# Editing a nanobody against bacterial arsenate reductase

The target is a bacterial arsenate reductase: MTELTIFHNPRCSKSRQTLQLLTDKDLSPVVFEYLKTPPTVEELRNILNLLGFDDARQLMRKKEAEYKELELDNSALSQDDLIKAMVETPKLIERPIVINNGQARIGRPPESVLEIL

The starting binder is a nanobody: QVQLVETGGGLVQPGGSLRLSCTASGFTFDKFVGHWVRQAPGKGLEWLSGIIYRGSIMFYADSVKGRFTISRDNAKNTLYLQMNSLQPDDTAVYFCAKKVDPFRETNEWYWGQGTQVTVSS

This is the structural model for those sequences.
């Protein structure tokens, strides 16, 4: 993606705050509601790379029931297995994720995304 | 009450194949990771394989990768282990297992009674 994009969950306060921050700066991000349309394996692989994460678990919400139910802490799971789990259960994905011009940040805190504008 | 019942063990020659089954009841089968473990005579437990819900992600110990295949049939509440290229050191009691409570940091497991697999010429 070459355009400013936010992986957005409207029910998440940090995601709403991050989108508001971008809008307040007169930016018009592409809003990607990843819970309605999950990202592809390839998109998640790229996001992990842009974030500098070498373990897909770094992008996961480990407090989610599904993280524990699927036993995603098991060391026998490959990185591709973990990415597939996020595609199949997108609520596992940490949010918001802002992507701009080959860089990515997680908006936690929301202001972190200013680094890549 | 949680029950796990293994079947399909037996005597097989080296290089042979067996398919084990594990019928489960007393819990929501399609929400939990299924596991196969074994215990060879005089040895501790060895974890072999796991399969997450929907059967889309399967993972294996290095010792069985390429020879064993885990699968599940959620409509029948059943786990399977297809074992190929069996060797004498695969001789063991085979158990299916699930965590008692995946939401707690305990190493408590439900297990079946096990099924004996003997690989001998």
């Amino acid at each position: 993606m070459t355009e400013l994009t936010i992986f957005h969950n409207p029910r998440c306060s940090k995601s709403r705050q991050t989108l508001q921050l971008l809008t307040d700066k007169d930016l018009s991000p592409v809003v990607f509601e990843y819970l309605k349309t999950p990202p592809t394996v390839e998109e998640l692989r790229n996001i992990l790379n842009l974030l500098g994460f070498d373990d897909a678990r770094q992008l996961m919400r480990k407090k989610e029931a599904e993280y524990k139910e699927l036993e995603l802490d098991n060391s026998a799971l490959s990185q591709d297995d973990l990415i597939k789990a996020m595609v199949e259960t997108p609520k596992l994905i940490e949010r918001p994720i802002v992507i701009n011009n080959g860089q990515a940040r997680i908006g936690r805190p929301p202001e972190s995304v200013l680094e890549i504008l | 009450q949680v029950q796990l019942v293994e079947t399909g063990g037996g005597l097989v020659q080296p290089g042979g194949s067996l398919r084990l089954s594990c019928t489960a009841s007393g819990f929501t089968f399609d929400k939990f990771v299924g596991h196969w473990v074994r215990q060879a005579p005089g040895k501790g437990l060895e974890w072999l394989s796991g399969i997450i819900y929907r059967g889309s992600i399967m993972f294996y110990a290095d010792s069985v990768k390429g020879r064993f295949t885990i699968s599940r049939d959620n409509a029948k509440n059943t786990l399977y282990l297809q074992m190929n290229s069996l060797q004498p050191d695969d001789t063991a009691v085979y158990f299916c297992a699930k965590k008692v409570d995946p939401f707690r940091e305990t190493n408590e497991w439900y297990w079946g009674q096990g099924t004996q697999v003997t690989v001998s010429s």

Residues are numbered sequentially along each chain, without an antibody numbering scheme. The site comprises the target's helical residues Ala65, Lys68, Glu69, Leu70, Asp81, Lys84, Ala85 and Glu88, together with its loop residues Glu71, Asn74, Ala76 and Leu77. It thus mixes nonpolar side chains with charged ones, mostly acidic.

The binder's CDR1 loop meets target Leu70 and Glu71, while CDR3 lies against Ala65, Lys68, Glu69 and Glu71. CDR2 reaches from Leu70 across the target loop to the helix bearing Glu88, and the binder's framework residue Trp47 rests on Ala76.

All structures here are predicted, and every judgment of binding is computed from their interfaces rather than measured. Each variant is compared with the parent sequence, meaning the best design so far. Edited residues always belong to the binder, and the partners they touch belong to the target.

## Variant 1: Met33 and Asn53

This variant has methionine in place of Val33 and asparagine in place of Tyr53. Both original residues lie against target Leu70, and the valine also touches Glu71.

The modelled interaction gets weaker, and the edits are dropped. The binder cannot be placed reliably, so its new contacts are unknown. A longer side chain at 33 or a smaller, polar one at 53 may fit poorly around the leucine.

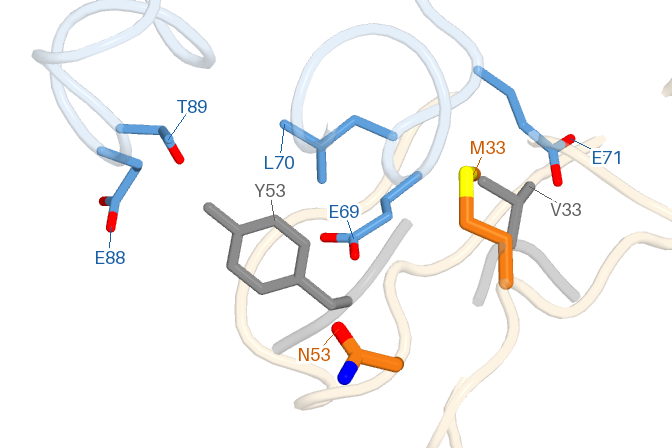
Methionine in place of Val33 and asparagine in place of Tyr53, with old side chains gray, new ones orange and target residues, including Leu70 and Glu71, blue. Each close-up shows one of several predicted models, with close polar atoms joined by dashes; some don't hold up in repeat predictions, and the text doesn't count them.

## Variant 2: Arg32, Tyr99 and Tyr102

Arginine goes in place of Phe32, and tyrosine in place of both Lys99 and Pro102. Phe32 has no stable partner, whereas Lys99 touches target Glu71 and Pro102 touches Glu69.

The result is a much weaker modelled interaction, with no dependable binding position. Removing a positive charge beside a glutamate could contribute, as could crowding from the new rings.

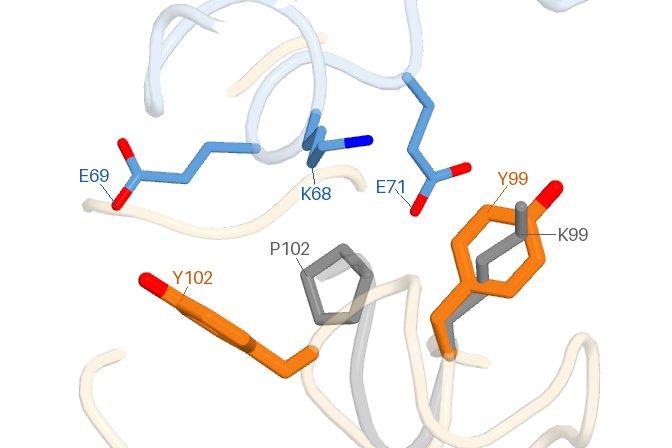
Tyrosine in place of Lys99 and Pro102, overlaid on the parent's pose near target Lys68, Glu69 and Glu71.

## Variant 3: Leu31, Ala57 and Ala102

Here leucine stands in place of Lys31, and alanine in place of Ile57 and Pro102. Lys31 only grazes target Glu69, against which Pro102 rests. Ile57 lies across Asp81, Lys84 and Ala85.

Predicted binding weakens sharply, and the arrangement of the complex becomes uncertain. Alanine is probably too short to cover the helix as isoleucine does, although the other edits may share the blame.

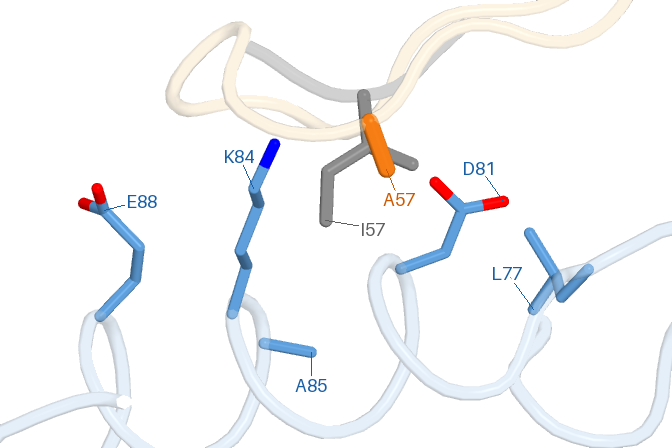
Alanine in place of Ile57, beside target Asp81, Lys84 and Ala85.

## Variant 4: Lys33

The sole edit is lysine in place of Val33, which sits against target Leu70 and Glu71.

The modelled interaction becomes far weaker, and no trustworthy geometry emerges. Lysine might seem a natural partner for Glu71, but this position also faces a leucine. A compact nonpolar side chain apparently suits it better than a long, charged one.

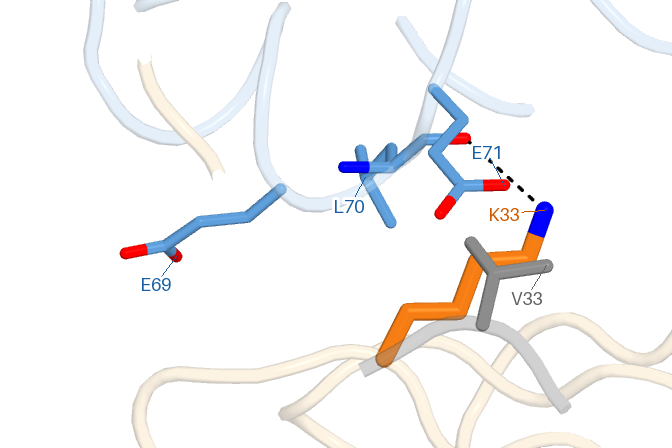
Lysine in place of Val33, with target Glu69, Leu70 and Glu71.

## Variant 5: Phe53, Arg99 and Ala102

The edits are phenylalanine in place of Tyr53, arginine in place of Lys99 and alanine in place of Pro102. The original residues touch target Leu70, Glu71 and Glu69, respectively.

Together they greatly weaken the modelled interaction and leave the contacts unresolved. Aromatic character and charge are preserved, but arginine has a broader tip than lysine, and alanine frees a backbone that proline restrains. Either could disturb CDR3.

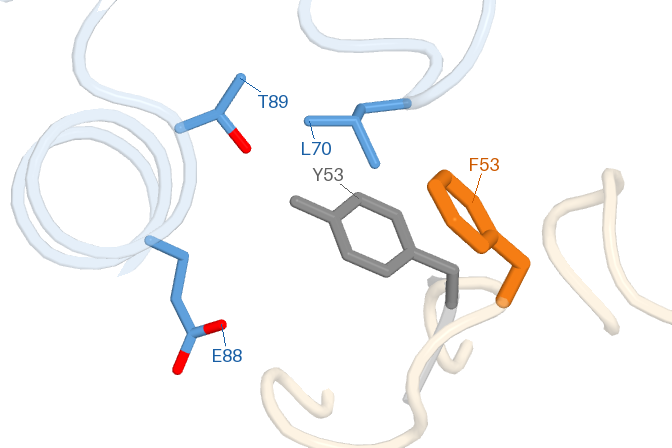
Phenylalanine in place of Tyr53, near target Leu70, Glu88 and Thr89.

## Variant 6: Arg53, Tyr54 and Asp56

CDR2 receives arginine in place of Tyr53, tyrosine in place of Arg54 and aspartate in place of Ser56. Tyr53 meets target Leu70, and Arg54 brushes Glu88. Ser56 makes a hydrogen bond to Glu88 and a backbone hydrogen bond with Lys84.

Binding is predicted to be much weaker, with no clear placement of the nanobody. One plausible cause is that aspartate brings negative charge to a position where serine can donate a hydrogen bond to glutamate.

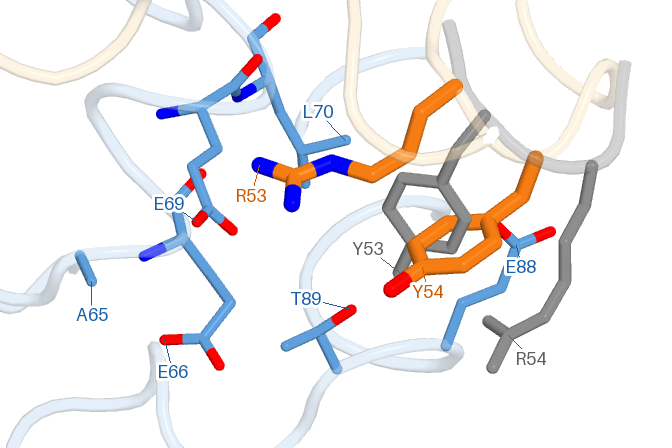
Arginine in place of Tyr53 and tyrosine in place of Arg54, superimposed on the parent's pose near target Glu69, Leu70 and Glu88.

## Variant 7: Arg103

This variant puts arginine in place of Phe103, whose ring lies against target Ala65, Lys68 and Glu69.

The modelled interaction gets much stronger, and the variant becomes the parent sequence. Arg103 still touches Ala65 and Glu69, gives up Lys68 and forms a salt bridge with Glu69. Its long side chain probably preserves some of the ring's packing while adding a charge that complements the acidic surface.

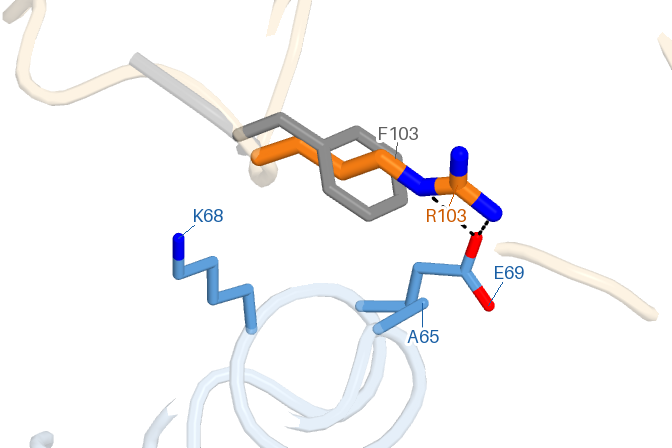
Arginine in place of Phe103, beside target Ala65, Lys68 and Glu69.

## Variant 8: Phe35 and Gly54

Phenylalanine is introduced in place of His35, and glycine in place of Arg54. His35 forms a hydrogen bond with target Glu71, while Arg54 has no persistent contact in this parent.

A large loss of predicted strength follows, and the binding geometry is in doubt. Phenylalanine cannot reproduce histidine's hydrogen bond, which is a likely cause, though glycine may also loosen CDR2.

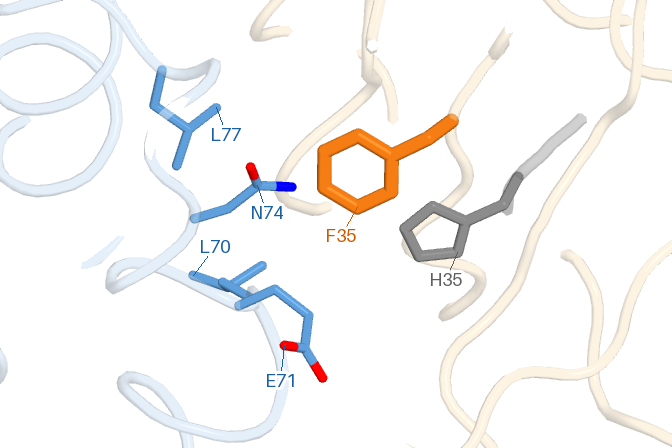
Phenylalanine in place of His35, with target Leu70, Glu71, Asn74 and Leu77.

## Variant 9: Gly53, Leu59 and Gln102

This variant carries glycine in place of Tyr53, leucine in place of Phe59 and glutamine in place of Pro102. Tyr53 touches target Leu70, Phe59 covers Asn74, Ala76 and Leu77, and Pro102 meets Glu69.

The modelled interaction is far weaker, and the new contacts cannot be read with confidence. Adding glycine and removing proline may make the loops too flexible, while leucine offers less surface than a phenyl ring.

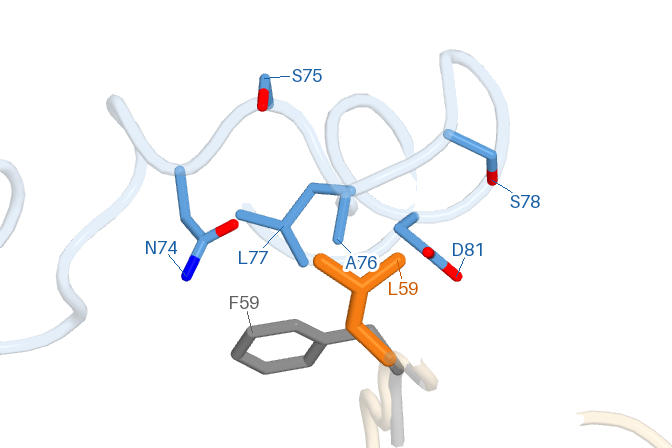
Leucine in place of Phe59, laid over the parent's pose beside target Asn74, Ala76 and Leu77.

## Variant 10: Met34, Thr54 and Leu104

Methionine goes in place of Gly34, threonine in place of Arg54 and leucine in place of Arg104. None of the original residues touches the target consistently.

The modelled interaction gets stronger, so all three edits join the parent sequence. Thr54 grazes target Glu88, Met34 and Leu104 make no lasting contact, and the binder's unchanged Tyr53 now reaches Glu69. These small differences do not clearly explain the gain, which may come indirectly from loop shape.

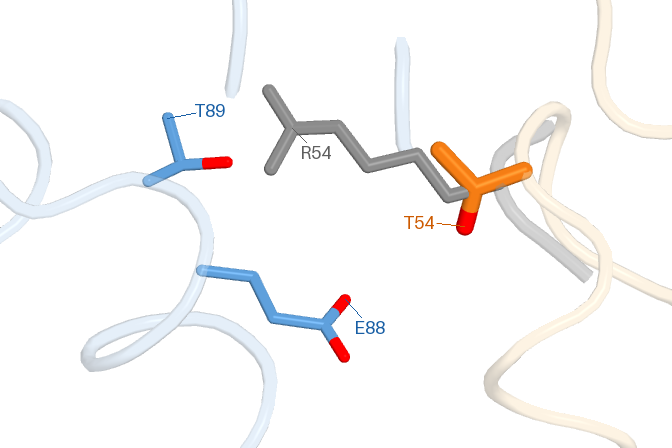
Threonine in place of Arg54, near target Glu88 and Thr89.

## Variant 11: Pro53 and Asp105

The edits are proline in place of Tyr53, which now touches target Glu69 and Leu70, and aspartate in place of Glu105, which has no regular partner.

Predicted binding strengthens, and both edits are carried forward. Pro53 keeps the Leu70 contact but not that with Glu69, and Asp105 has no stable contact. An aromatic ring at 53 is therefore dispensable in this setting. Proline may steady CDR2, but its effect cannot be separated from that of Asp105.

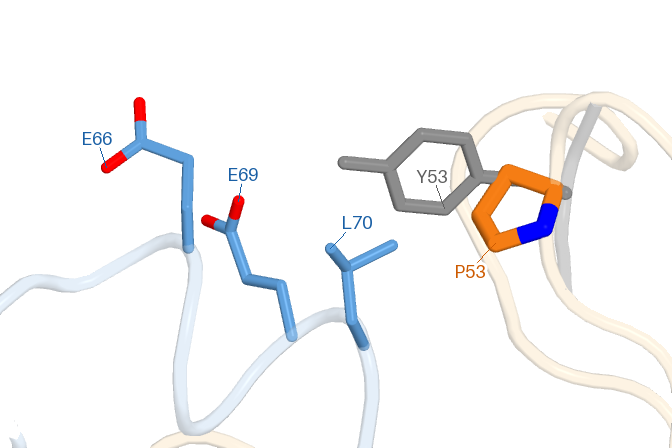
Proline in place of Tyr53, with target Glu66, Glu69 and Leu70.

## Variant 12: Asp56 and Asn99

Aspartate stands in place of Ser56, and asparagine in place of Lys99. The serine hydrogen-bonds with target Lys84 and Glu88, and the lysine lies against Glu71.

This pair makes the modelled interaction much weaker. Asp56 retains the backbone bond with Lys84 but presses its negative charge close to Glu88, losing the hydrogen bond there. Asn99 scarcely reaches Glu71. Repulsion at one glutamate and lost attraction at the other probably both contribute.

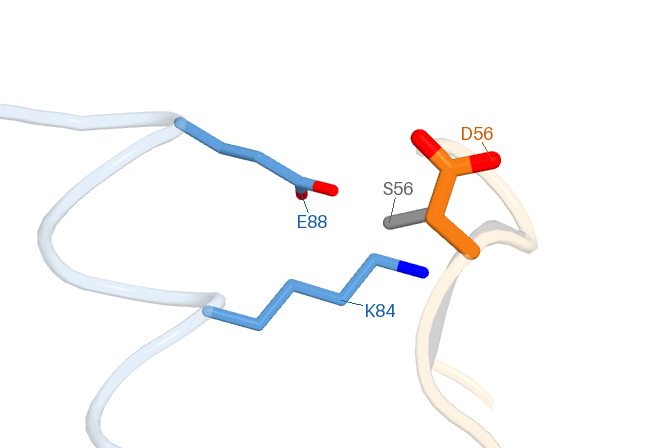
Aspartate in place of Ser56, beside target Lys84 and Glu88.

## Variant 13: Tyr35, Pro56 and Leu57

Here the binder has tyrosine in place of His35, proline in place of Ser56 and leucine in place of Ile57. His35 hydrogen-bonds with target Glu71, and Ser56 with Lys84 and Glu88. Ile57 contacts Asp81, Lys84 and Ala85.

The modelled interaction weakens greatly, without a convincing arrangement of the two proteins. Proline has neither serine's hydroxyl nor a backbone NH to donate, and tyrosine may be too large for histidine's place.

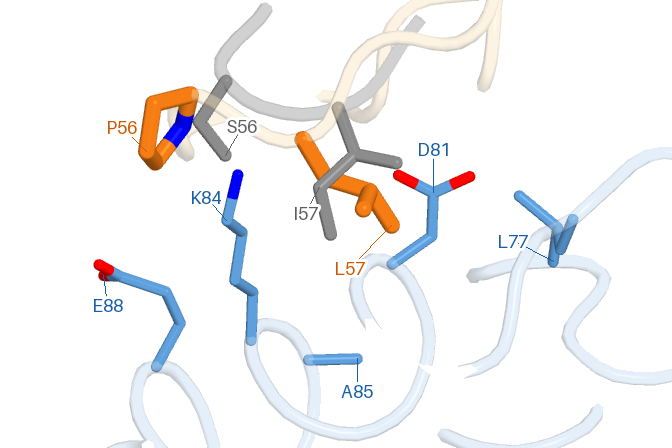
Proline in place of Ser56 and leucine in place of Ile57, near target Asp81, Lys84, Ala85 and Glu88.

## Variant 14: Ala53 and Glu102

Alanine goes in place of Pro53, which touches target Leu70, and glutamate in place of Pro102, which touches Glu69.

The predicted interaction is much weaker and its geometry unclear. Glu102 would be expected to repel target Glu69, and both loops lose a backbone restraint.

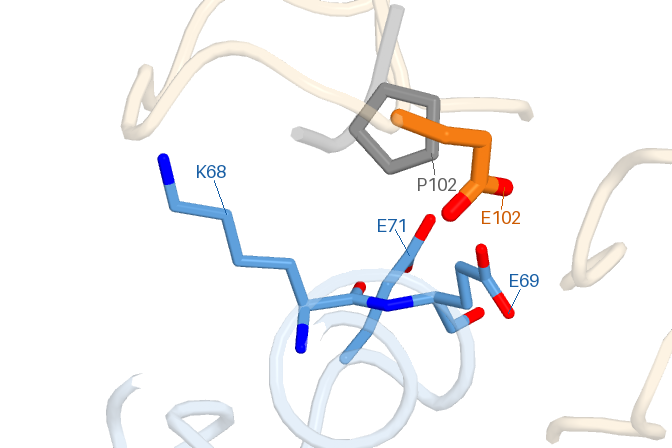
Glutamate in place of Pro102, with target Lys68, Glu69 and Glu71.

## Variant 15: Tyr33, Asn102 and Ser105

This variant combines tyrosine in place of Val33, asparagine in place of Pro102 and serine in place of Asp105. Val33 meets target Leu70 and Glu71, Pro102 meets Glu69, and Asp105 lacks a consistent contact.

Modelled binding falls steeply, and no reliable complex results. Tyrosine may crowd Leu70, in keeping with the other large residues tried at 33. Losing Pro102 is also a candidate, although that change is never made alone.

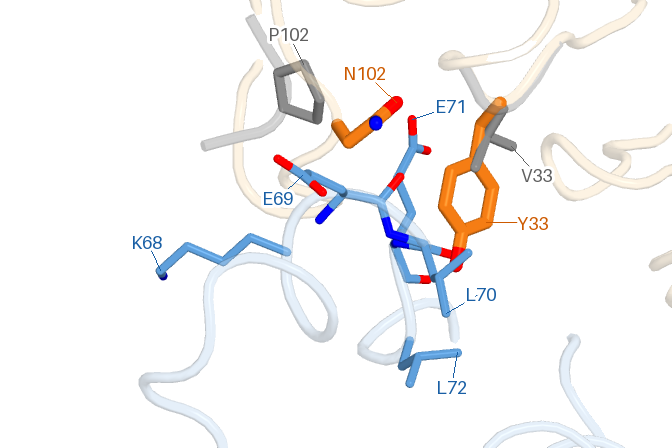
Tyrosine in place of Val33 and asparagine in place of Pro102, overlaid on the parent's pose near target Glu69, Leu70 and Glu71.

## Variant 16: Ser30 and Asn56

Serine is put in place of Asp30, and asparagine in place of Ser56. Asp30 has no settled contact, whereas Ser56 bonds with target Lys84 and Glu88.

The modelled interaction gets weaker. Asn56 preserves the serine's hydrogen bonds, and Ser30 gains no stable partner, so the contacts do not account for the loss.

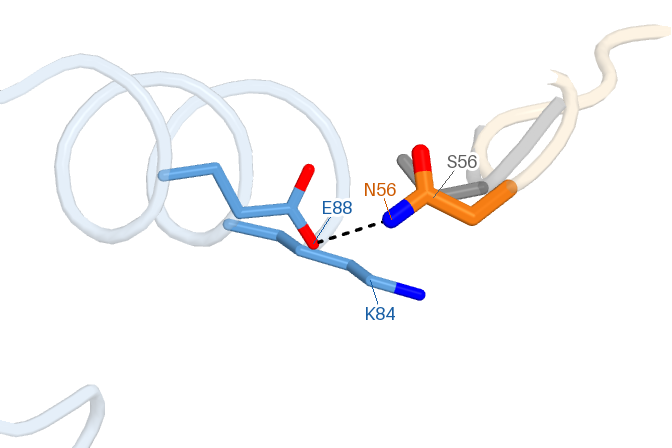
Asparagine in place of Ser56, beside target Lys84 and Glu88.

## Variant 17: Met59

The single edit is methionine in place of Phe59, which covers target Asn74, Ala76 and Leu77.

Predicted strength is essentially unchanged, and the parent sequence keeps phenylalanine. Met59 touches Asn74 and Leu77 but no longer Ala76. A sizeable, flexible nonpolar side chain seems able to do most of the ring's work.

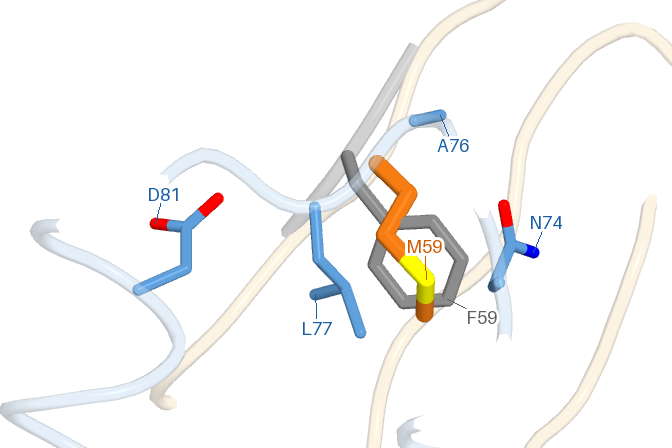
Methionine in place of Phe59, with target Asn74, Ala76 and Leu77.

## Variant 18: Val57, Tyr59 and Asn105

Valine stands in place of Ile57, tyrosine in place of Phe59 and asparagine in place of Asp105. Ile57 spans target Asp81, Lys84 and Ala85, Phe59 spans Asn74, Ala76 and Leu77, and Asp105 has no regular partner.

The modelled interaction becomes far weaker, and the edits are discarded. Val57 touches only Lys84, Tyr59 meets Leu77 and Asp81, and Asn105 brushes Lys68. The binder's unedited Ser56 also loses its backbone bond with Lys84. Chemically modest edits thus appear to shift how CDR2 sits on the target.

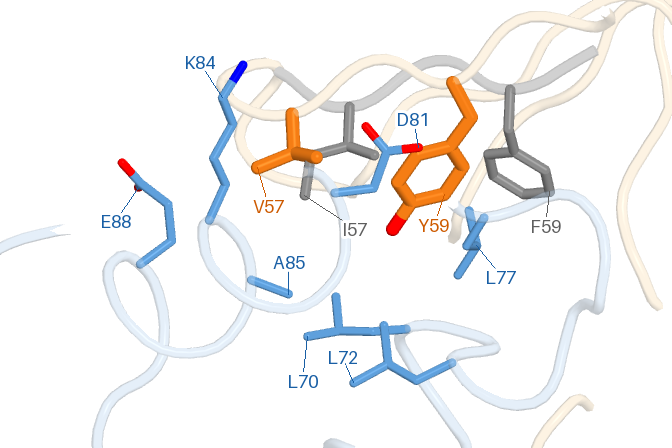
Valine in place of Ile57 and tyrosine in place of Phe59, near target Leu77, Asp81, Lys84 and Ala85.

## The resulting design

Variant 11 ranks highest overall: QVQLVETGGGLVQPGGSLRLSCTASGFTFDKFVMHWVRQAPGKGLEWLSGIIPTGSIMFYADSVKGRFTISRDNAKNTLYLQMNSLQPDDTAVYFCAKKVDPRLDTNEWYWGQGTQVTVSS

It differs from the start by Met34, Pro53, Thr54, Arg103, Leu104 and Asp105. Its modelled interaction is much stronger than that of the starting binder, and its interface is predicted with confidence.

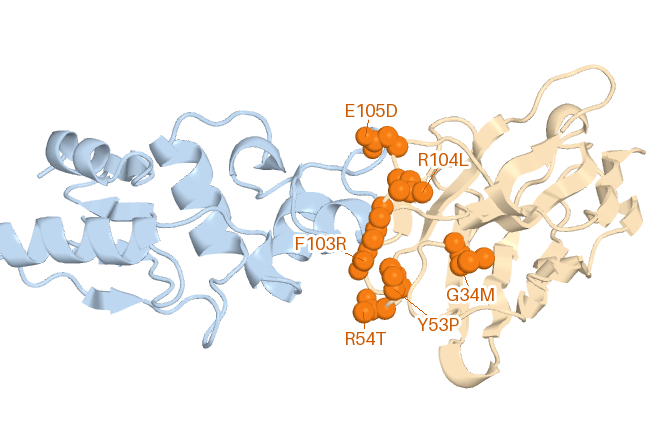
The whole final complex, with the target pale blue, the binder pale orange and side chains that differ from the start shown as orange spheres.

## What this target wants from a binder

The predictions favor positive charges and hydrogen-bond donors opposite the target's glutamates. Binder Arg103 pairs with Glu69 and is the only gain traced to a single edit. His35 and Lys99 meet target Glu71, while the small, neutral Ser56 bonds with Glu88 and Lys84.

They also favor closely fitted nonpolar side chains. Binder Val33, Ile52 and Pro53 gather around target Leu70, Ile57 lies along the helix at Ala85, Trp47 rests on Ala76, and Pro102 sits against Glu69. At binder position 59, either phenylalanine or methionine serves against the target loop.

Lysine at 33 is clearly disfavored. Combined edits suggest, less certainly, avoiding other large residues at 33, acidic residues at 56 or 102, phenylalanine or tyrosine at 35, shorter side chains at 57, and any replacement of Lys99 or Pro102.